# Editing a minibinder against a HicA family toxin

Target, a bacterial HicA family toxin from a type II toxin-antitoxin system: MNKKHRRTLAAVFAEPVRSNIAWRDIESMLVAAGAIVEERAGSRVGVLLNGVVAIFHRPHPEKETDKGAVRSVRSFLIAANIVAINENGSIIISEER

Starting design, a 63-residue minibinder: SPEEEYRRDVEDDIAWMKRALTEWARANGKSGIQTFKAPLATSPPGKDKPEYFPFELTLEITQ

Folding the sequences together gives this model.
């Protein structure tokens, strides 16, 4: 992952939940973390990473990702063991040790 | 109809998840009964935004 991907990852986990993150940046960050992304009908995308699958909707006509989708991306990254969150709200990124 | 399209999309997405997870499991030496986390976005008719559900799939992985 490059610096832009890491900034996007941090933005996904920022509090309060942001609604100004470009979906293309989230998708690029997921691919950089090792995800396989496949196009689905109806502006949906399928994502596979570390034995976890998810379906997301790309925003339209907006470029930016709504808060519900951001929360789903958080859950996906935690389930895929890319990110852990301690009880203090700090994130731990498995690939940045 | 909108309802038929919704049902078809959900069924297609679940079928894709099963294929993707089966391929991943075989490549990673998993076999037998496996349970996978599979968050699912759906677009129900009459809703403005997709809905996201924590979903799990249990598959029997042969070989």
């Amino acid at each position: 992952m490059n610096k832009k991907h890491r900034r996007t990852l941090a933005a996904v986990f920022a509090e309060p939940v942001r609604s100004n993150i470009a979906w293309r940046d989230i998708e690029s960050m997921l691919v950089a973390a090792g995800a396989i992304v496949e196009e689905r009908a109806g502006s949906r995308v399928g994502v596979l990473l570390n034995g976890v699958v998810a379906i997301f909707h790309r925003p339209h006509p907006e470029k930016e990702t709504d808060k519900g989708a951001v929360r789903s991306v958080r859950s996906f990254l935690i389930a895929a063991n890319i990110v852990a969150i301690n009880e203090n709200g700090s994130i731990i990124i498995s690939e940045e040790r | 109809s909108p309802e038929e399209e919704y049902r078809r999309d959900v069924e297609d997405d679940i079928a894709w998840m099963k294929r993707a997870l089966t391929e991943w499991a075989r490549a990673n030496g998993k076999s037998g009964i496996q349970t996978f986390k599979a968050p699912l976005a759906t677009s129900p008719p009459g809703k403005d935004k997709p809905e996201y559900f924590p979903f799990e799939l249990t598959l029997e992985i042969t070989q």

The site spans the target's β-sheet and an adjoining helix. The strands present a charged group (E38, R40 and R44) and a mostly hydrophobic stretch running from V52 to H57, while the helix contributes residues from G68 to A79. The binder meets this surface with its first helix, two strands and the loop between them.

All structures and binding outcomes here are computed predictions, and none has been measured at the bench. Each round makes one edit to the template, meaning the best design so far.

## Round 1: R19->S

R19, in the binder's first helix, sits close to the like charge of target R40. For the R19->S variant, the predicted binding affinity holds steady.

Serine makes no lasting contact with the target, and elsewhere binder Y52 gains a hydrogen bond to the backbone of target H57. Any repulsion between the arginines probably costs little, since long, flexible side chains can turn away from each other. The template keeps R19.

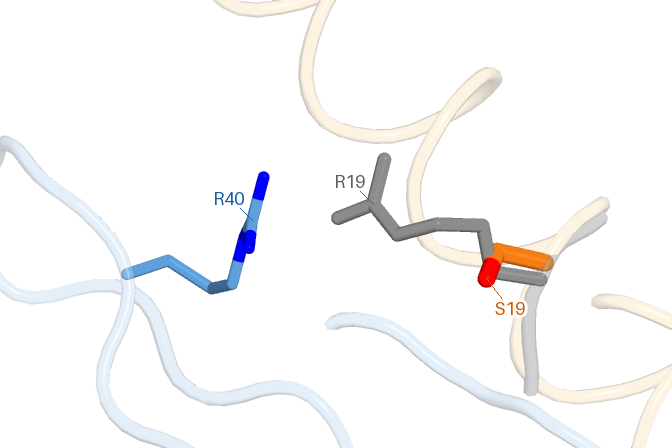
The R19->S edit beside target R40, with the old side chain in gray, the new one in orange and the target in blue. Only one of the repeated predictions is pictured each time, with dashes for its possible hydrogen bonds; the text counts only contacts that most of the models share.

## Round 2: D13->E

Binder D13, on the same helix, forms salt bridges with target R40 and R44 and rests against I55. D13->E is a predicted loss for binding.

Glutamate keeps all these interactions and adds packing against R44, so the contacts alone do not explain the drop. Possibly aspartate already has the reach needed, and the extra methylene adds only flexibility or strain. D13 stays.

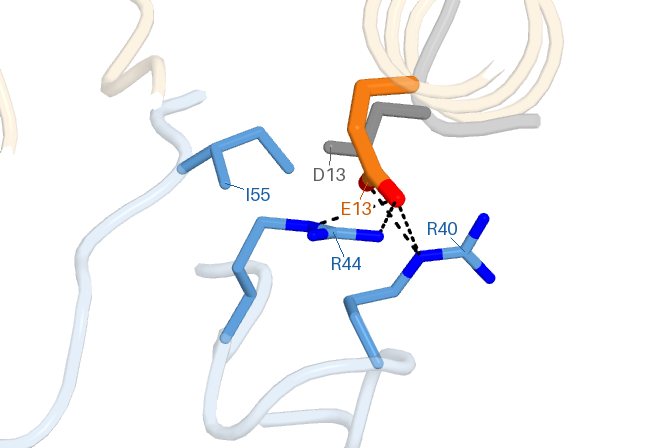
The D13->E edit with target R40, R44 and I55.

## Round 3: A41->D

A41, in the binder's first strand, lies against target I55. Our model suggests that A41->D does not appreciably affect recognition of the target.

Aspartate only grazes target I55 and S72. Binder S43 loses its hydrogen bond to target H57, and binder Y52 comes away from target F56. The unchanged outcome suggests that these contacts contribute little. The edit is not carried forward.

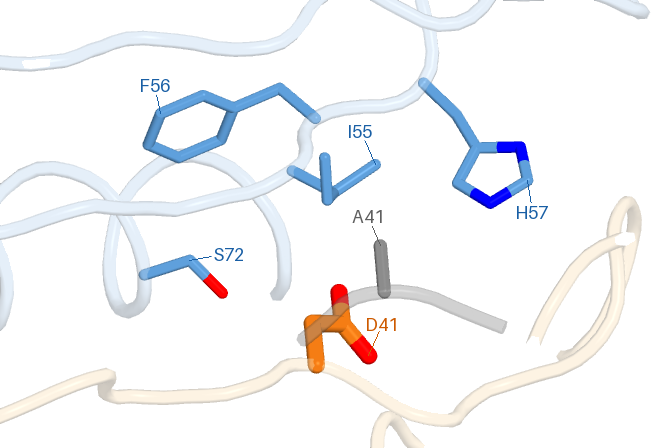
The A41->D edit with target I55, F56, H57 and S72.

## Round 4: Y52->H

Y52, in the binder's second strand, contacts target F56 and S72. For the Y52->H variant, the computed affinity is about the same.

Histidine sits against G68, A69 and S72 of the target helix and hydrogen-bonds to S72, while binder A41 loses contact with target I55. The smaller, more polar ring seems to trade one set of interactions for another of similar worth. The template retains Y52.

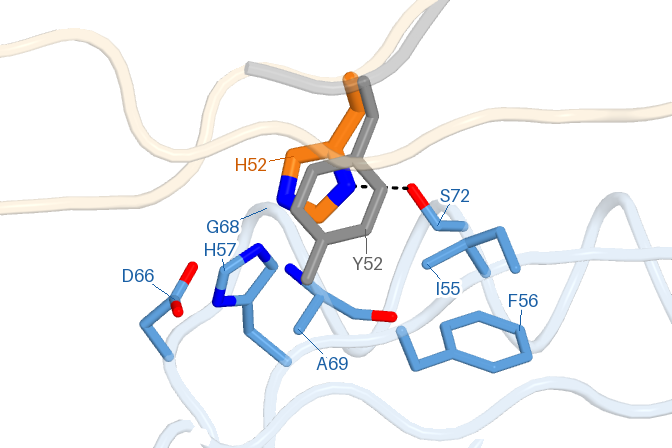
The Y52->H edit among target residues including F56, G68, A69 and S72.

## Round 5: D9->Q

D9, in the binder's first helix, lies against target R44 and forms a salt bridge with it. D9->Q is modelled as binding-neutral.

Glutamine still touches R44 but has no charge to pair with it, and the contact between binder A41 and target I55 also lapses. This salt bridge appears dispensable, perhaps because binder D13 already pairs with the same arginine. The starting design remains the template.

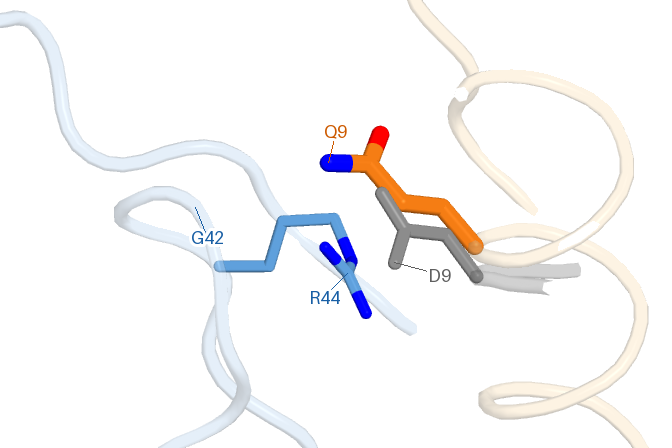
The D9->Q edit with target G42 and R44.

## Round 6: T42->V

T42, in the binder's first strand, makes only glancing contact with target H57. Our model suggests that T42->V enhances recognition of the target.

Valine has no consistent contact with the target, so the gain has no direct explanation at the interface. It keeps threonine's branched shape while replacing the hydroxyl with a methyl group, which may help the strand settle within the binder's own fold. The V42 design becomes the template.

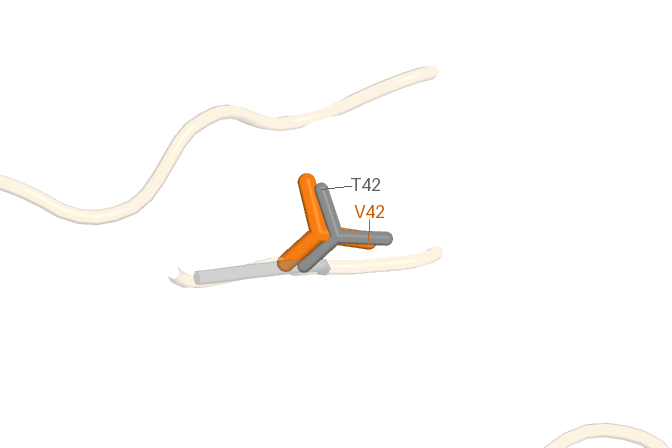
The T42->V edit, with no target residue near enough to be drawn.

## Round 7: D9->Y

Binder D9, the helix residue that touches and charge-pairs with target R44, is now replaced by an aromatic residue. For the D9->Y variant, the predicted affinity declines.

Tyrosine lies against the target's A41 and R44, with no salt bridge. Binder M17 loses contact with target A54, and binder S43 loses its hydrogen bond to target H57. Since glutamine removes the charge without penalty, the likelier cause is the bulky ring, which may shift how the helix sits. D9 is retained.

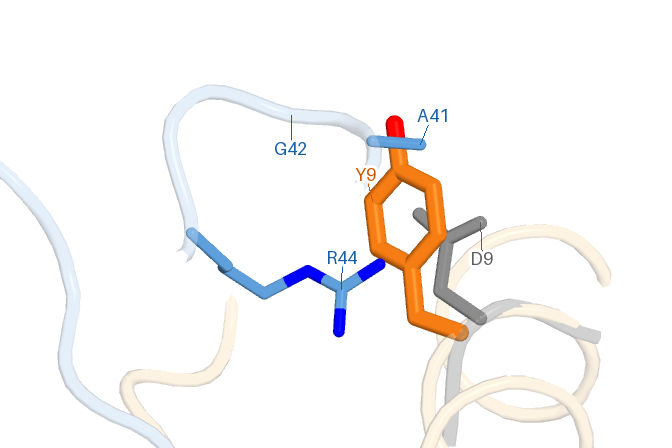
The D9->Y edit with target A41, G42 and R44.

## Round 8: S43->L

S43, in the loop after the binder's first strand, hydrogen-bonds to target H57. S43->L is a computed gain for binding.

Leucine rests against H57, which now hydrogen-bonds to the backbone of binder A41. Packing is lost between binder A41 and target I55, and between binder Y52 and target F56. A plausible reading is that the histidine gains nonpolar cover while still having a polar partner. L43 joins V42 in the template.

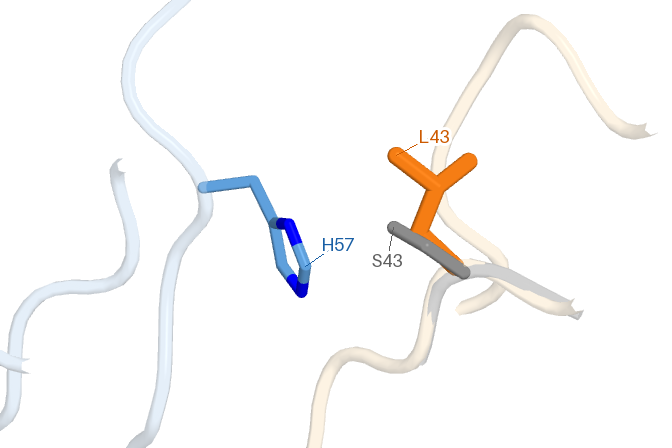
The S43->L edit beside target H57.

## Round 9: K37->W

K37, in the binder's first strand, touches target A79 and shares a backbone-to-backbone hydrogen bond with target V53. Our model suggests that K37->W severely hinders recognition of the target.

Tryptophan reaches target V52, S75, F76 and A79, but the backbone bond is gone. Fitting so large a ring here may push the binder's strand away from the target's, at a cost the broader contact cannot repay. The template keeps K37.

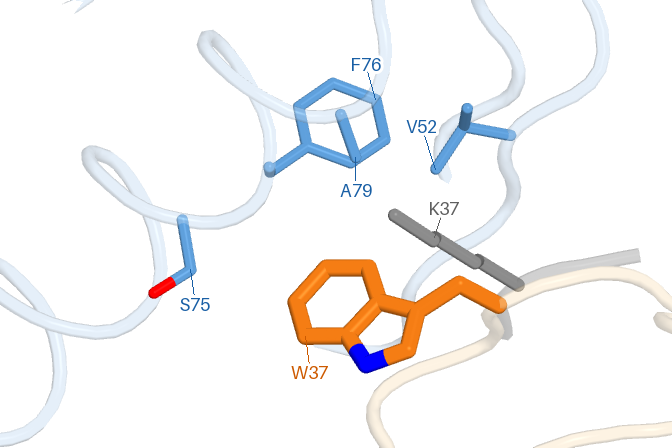
The K37->W edit with target V52, S75, F76 and A79.

## Round 10: V42->T

Binder V42, which just brushes target H57 in the current template, is changed back to threonine. For the V42->T variant, the modelled affinity falls.

Threonine touches H57 just as lightly, but the hydrogen bond between the backbone of binder A41 and target H57 disappears. Valine is thus favored with either serine or leucine next door, probably through an indirect effect on the strand's shape or stability. V42 stays.

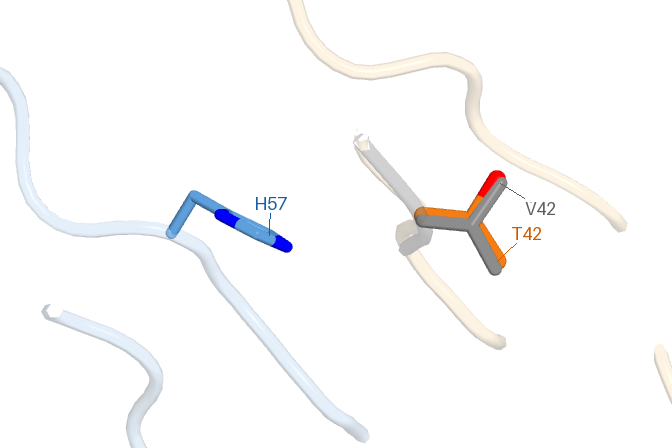
The V42->T edit beside target H57.

## Round 11: P50->S

P50, in the loop leading to the binder's second strand, sits against target H57. P50->S is expected to be a loss for binding.

Serine still contacts H57. Binder A41 and Y52 regain their packing against target I55 and F56 respectively, but the A41 backbone loses its hydrogen bond to H57. Proline's rigid ring may hold the loop in a shape that supports this bond. The template retains P50.

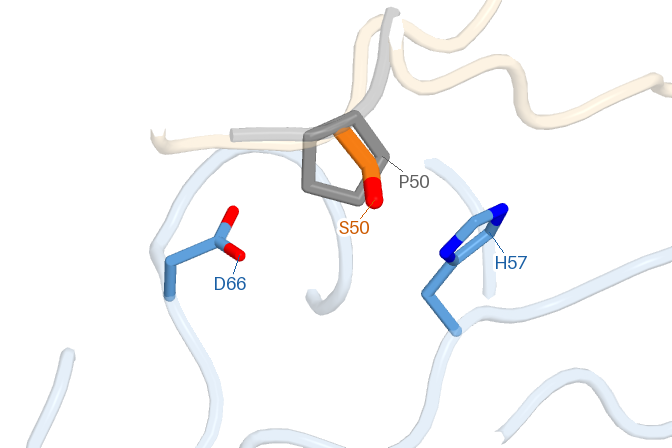
The P50->S edit with target H57 and D66.

## Round 12: W16->I

W16, in the binder's first helix, hydrogen-bonds to target E38 and lies across E38, R40, G46, V47, V53 and I55. Our model suggests that W16->I greatly impairs recognition of the target.

The variant cannot be placed on the target reliably, so its contacts are unknown. Target G46 has no side chain and probably leaves a hollow suited to the broad, flat indole. Isoleucine is much smaller, and its side chain cannot donate a hydrogen bond. W16 is kept.

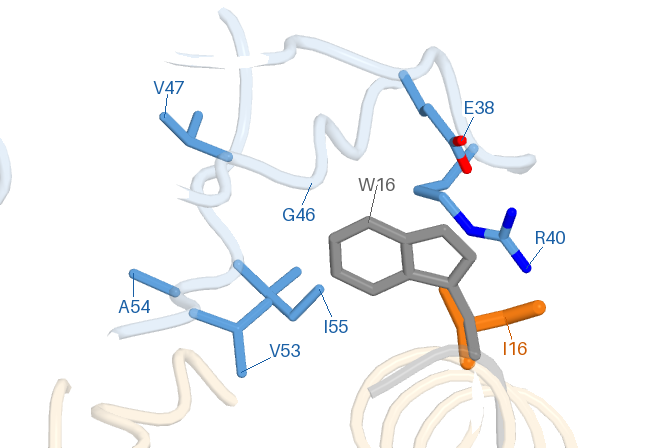
The W16->I edit among target residues including E38, R40, G46, V53 and I55.

## Round 13: P39->F

P39, in the binder's first strand, touches target A54 and makes a backbone-to-backbone hydrogen bond with target I55. For the P39->F variant, the predicted affinity improves greatly.

Phenylalanine keeps both interactions, extends to target V52, S75, F76 and A79, and adds a backbone bond with V53. Binder L43 loses its packing against target H57. Unlike proline, phenylalanine has a backbone NH available for strand pairing, and its ring can fill the hydrophobic groove between the target's sheet and helix. Both features likely help.

Tryptophan at binder position 37 reaches much the same patch and fares badly, so the position from which a ring enters seems to matter. F39 is carried into the template.

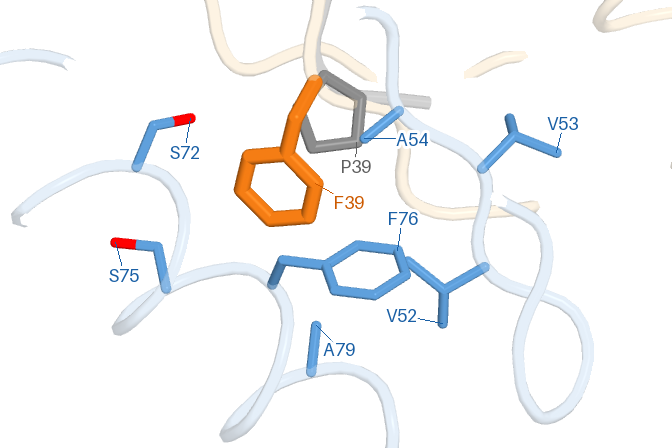
The P39->F edit among target residues including V52, V53, A54, S75, F76 and A79.

## Round 14: K37->L

In the new template, binder K37 touches target A79 but lacks its earlier backbone bond with target V53. K37->L is predicted to be binding-neutral.

Leucine keeps the A79 contact and restores the bond, with no clear benefit. Lysine's charge therefore looks unnecessary, and the tryptophan penalty more likely reflects bulk than the loss of that bond alone. The template is unchanged.

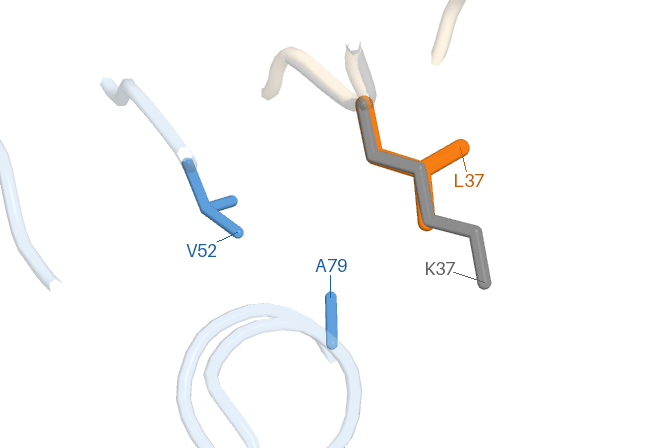
The K37->L edit with target V52 and A79.

## Round 15: D9->Q

Binder D9 still lies against target R44 in a salt bridge, and glutamine is now tried alongside F39, V42 and L43. Our model suggests that D9->Q leaves recognition of the target essentially unchanged.

As in round 5, glutamine preserves the packing and gives up the charge pair. The same result on a different template strengthens the inference that this salt bridge is optional. D9 remains.

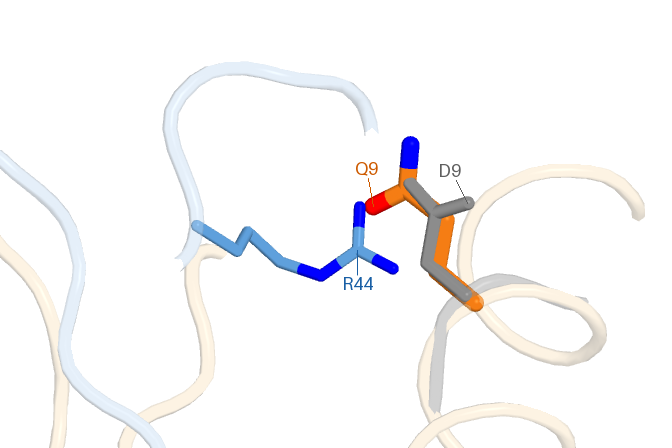
The D9->Q edit beside target R44.

## Round 16: A41->G

Binder A41 now engages the target through its backbone, which hydrogen-bonds to H57 and to the backbone of I55. For the A41->G variant, the computed affinity holds steady.

Glycine keeps both bonds, and binder K37 regains its backbone bond with target V53. Binder Y52 exchanges hydrogen bonds to target D66 and the A69 backbone for contact with F56 and a bond to the H57 backbone. Together with the aspartate result, this suggests that the side chain at binder position 41 matters little. The template keeps A41.

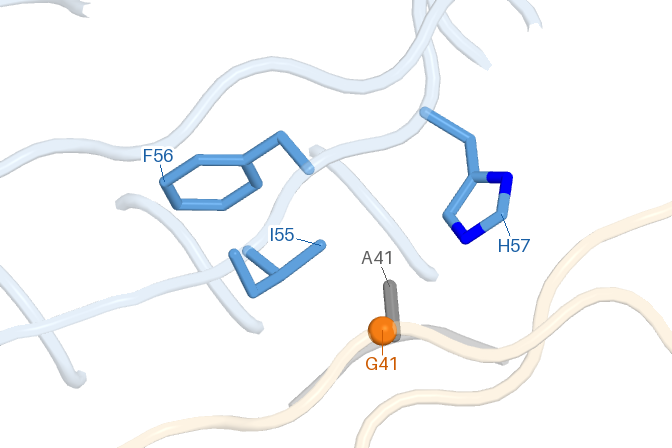
The A41->G edit with target I55, F56 and H57.

## The best design

The best design comes from round 13 and carries P39->F, T42->V and S43->L. It is predicted to bind far better than the starting design, and its interface is modelled with confidence.

Final sequence: SPEEEYRRDVEDDIAWMKRALTEWARANGKSGIQTFKAFLAVLPPGKDKPEYFPFELTLEITQ

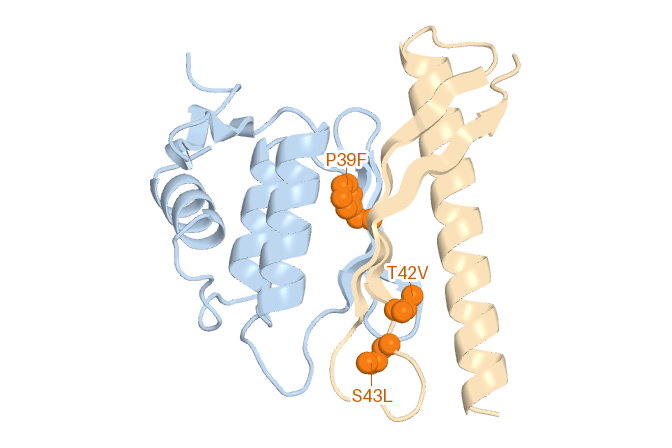
The whole final complex, with the target in pale blue, the binder in pale orange and the side chains that differ from the start as orange spheres.

## What this target wants from a binder

The predictions favor a helix laid across the target's sheet and anchored by tryptophan at binder position 16, which covers target G46 and hydrogen-bonds to E38. A short acidic side chain at binder position 13 suits target R40 and R44. Binder M17, L21 and W24 extend the nonpolar contact over target L48, V53 and I55, though no edit tests them.

They also favor a strand paired with the backbone of target V53 and I55, with phenylalanine at binder position 39 reaching toward target V52, F76 and A79. Near target H57, the preferred binder residues are valine at 42, leucine at 43 and proline at 50, which may act partly by shaping the strand and loop.

The binder tolerates glutamine at 9, serine at 19, leucine at 37, aspartate or glycine at 41 and histidine at 52, each without predicted gain. The changes to avoid are bulky aromatics at 9 and 37, a longer acid at 13, a smaller aliphatic residue at 16, and small polar replacements at 42 and 50.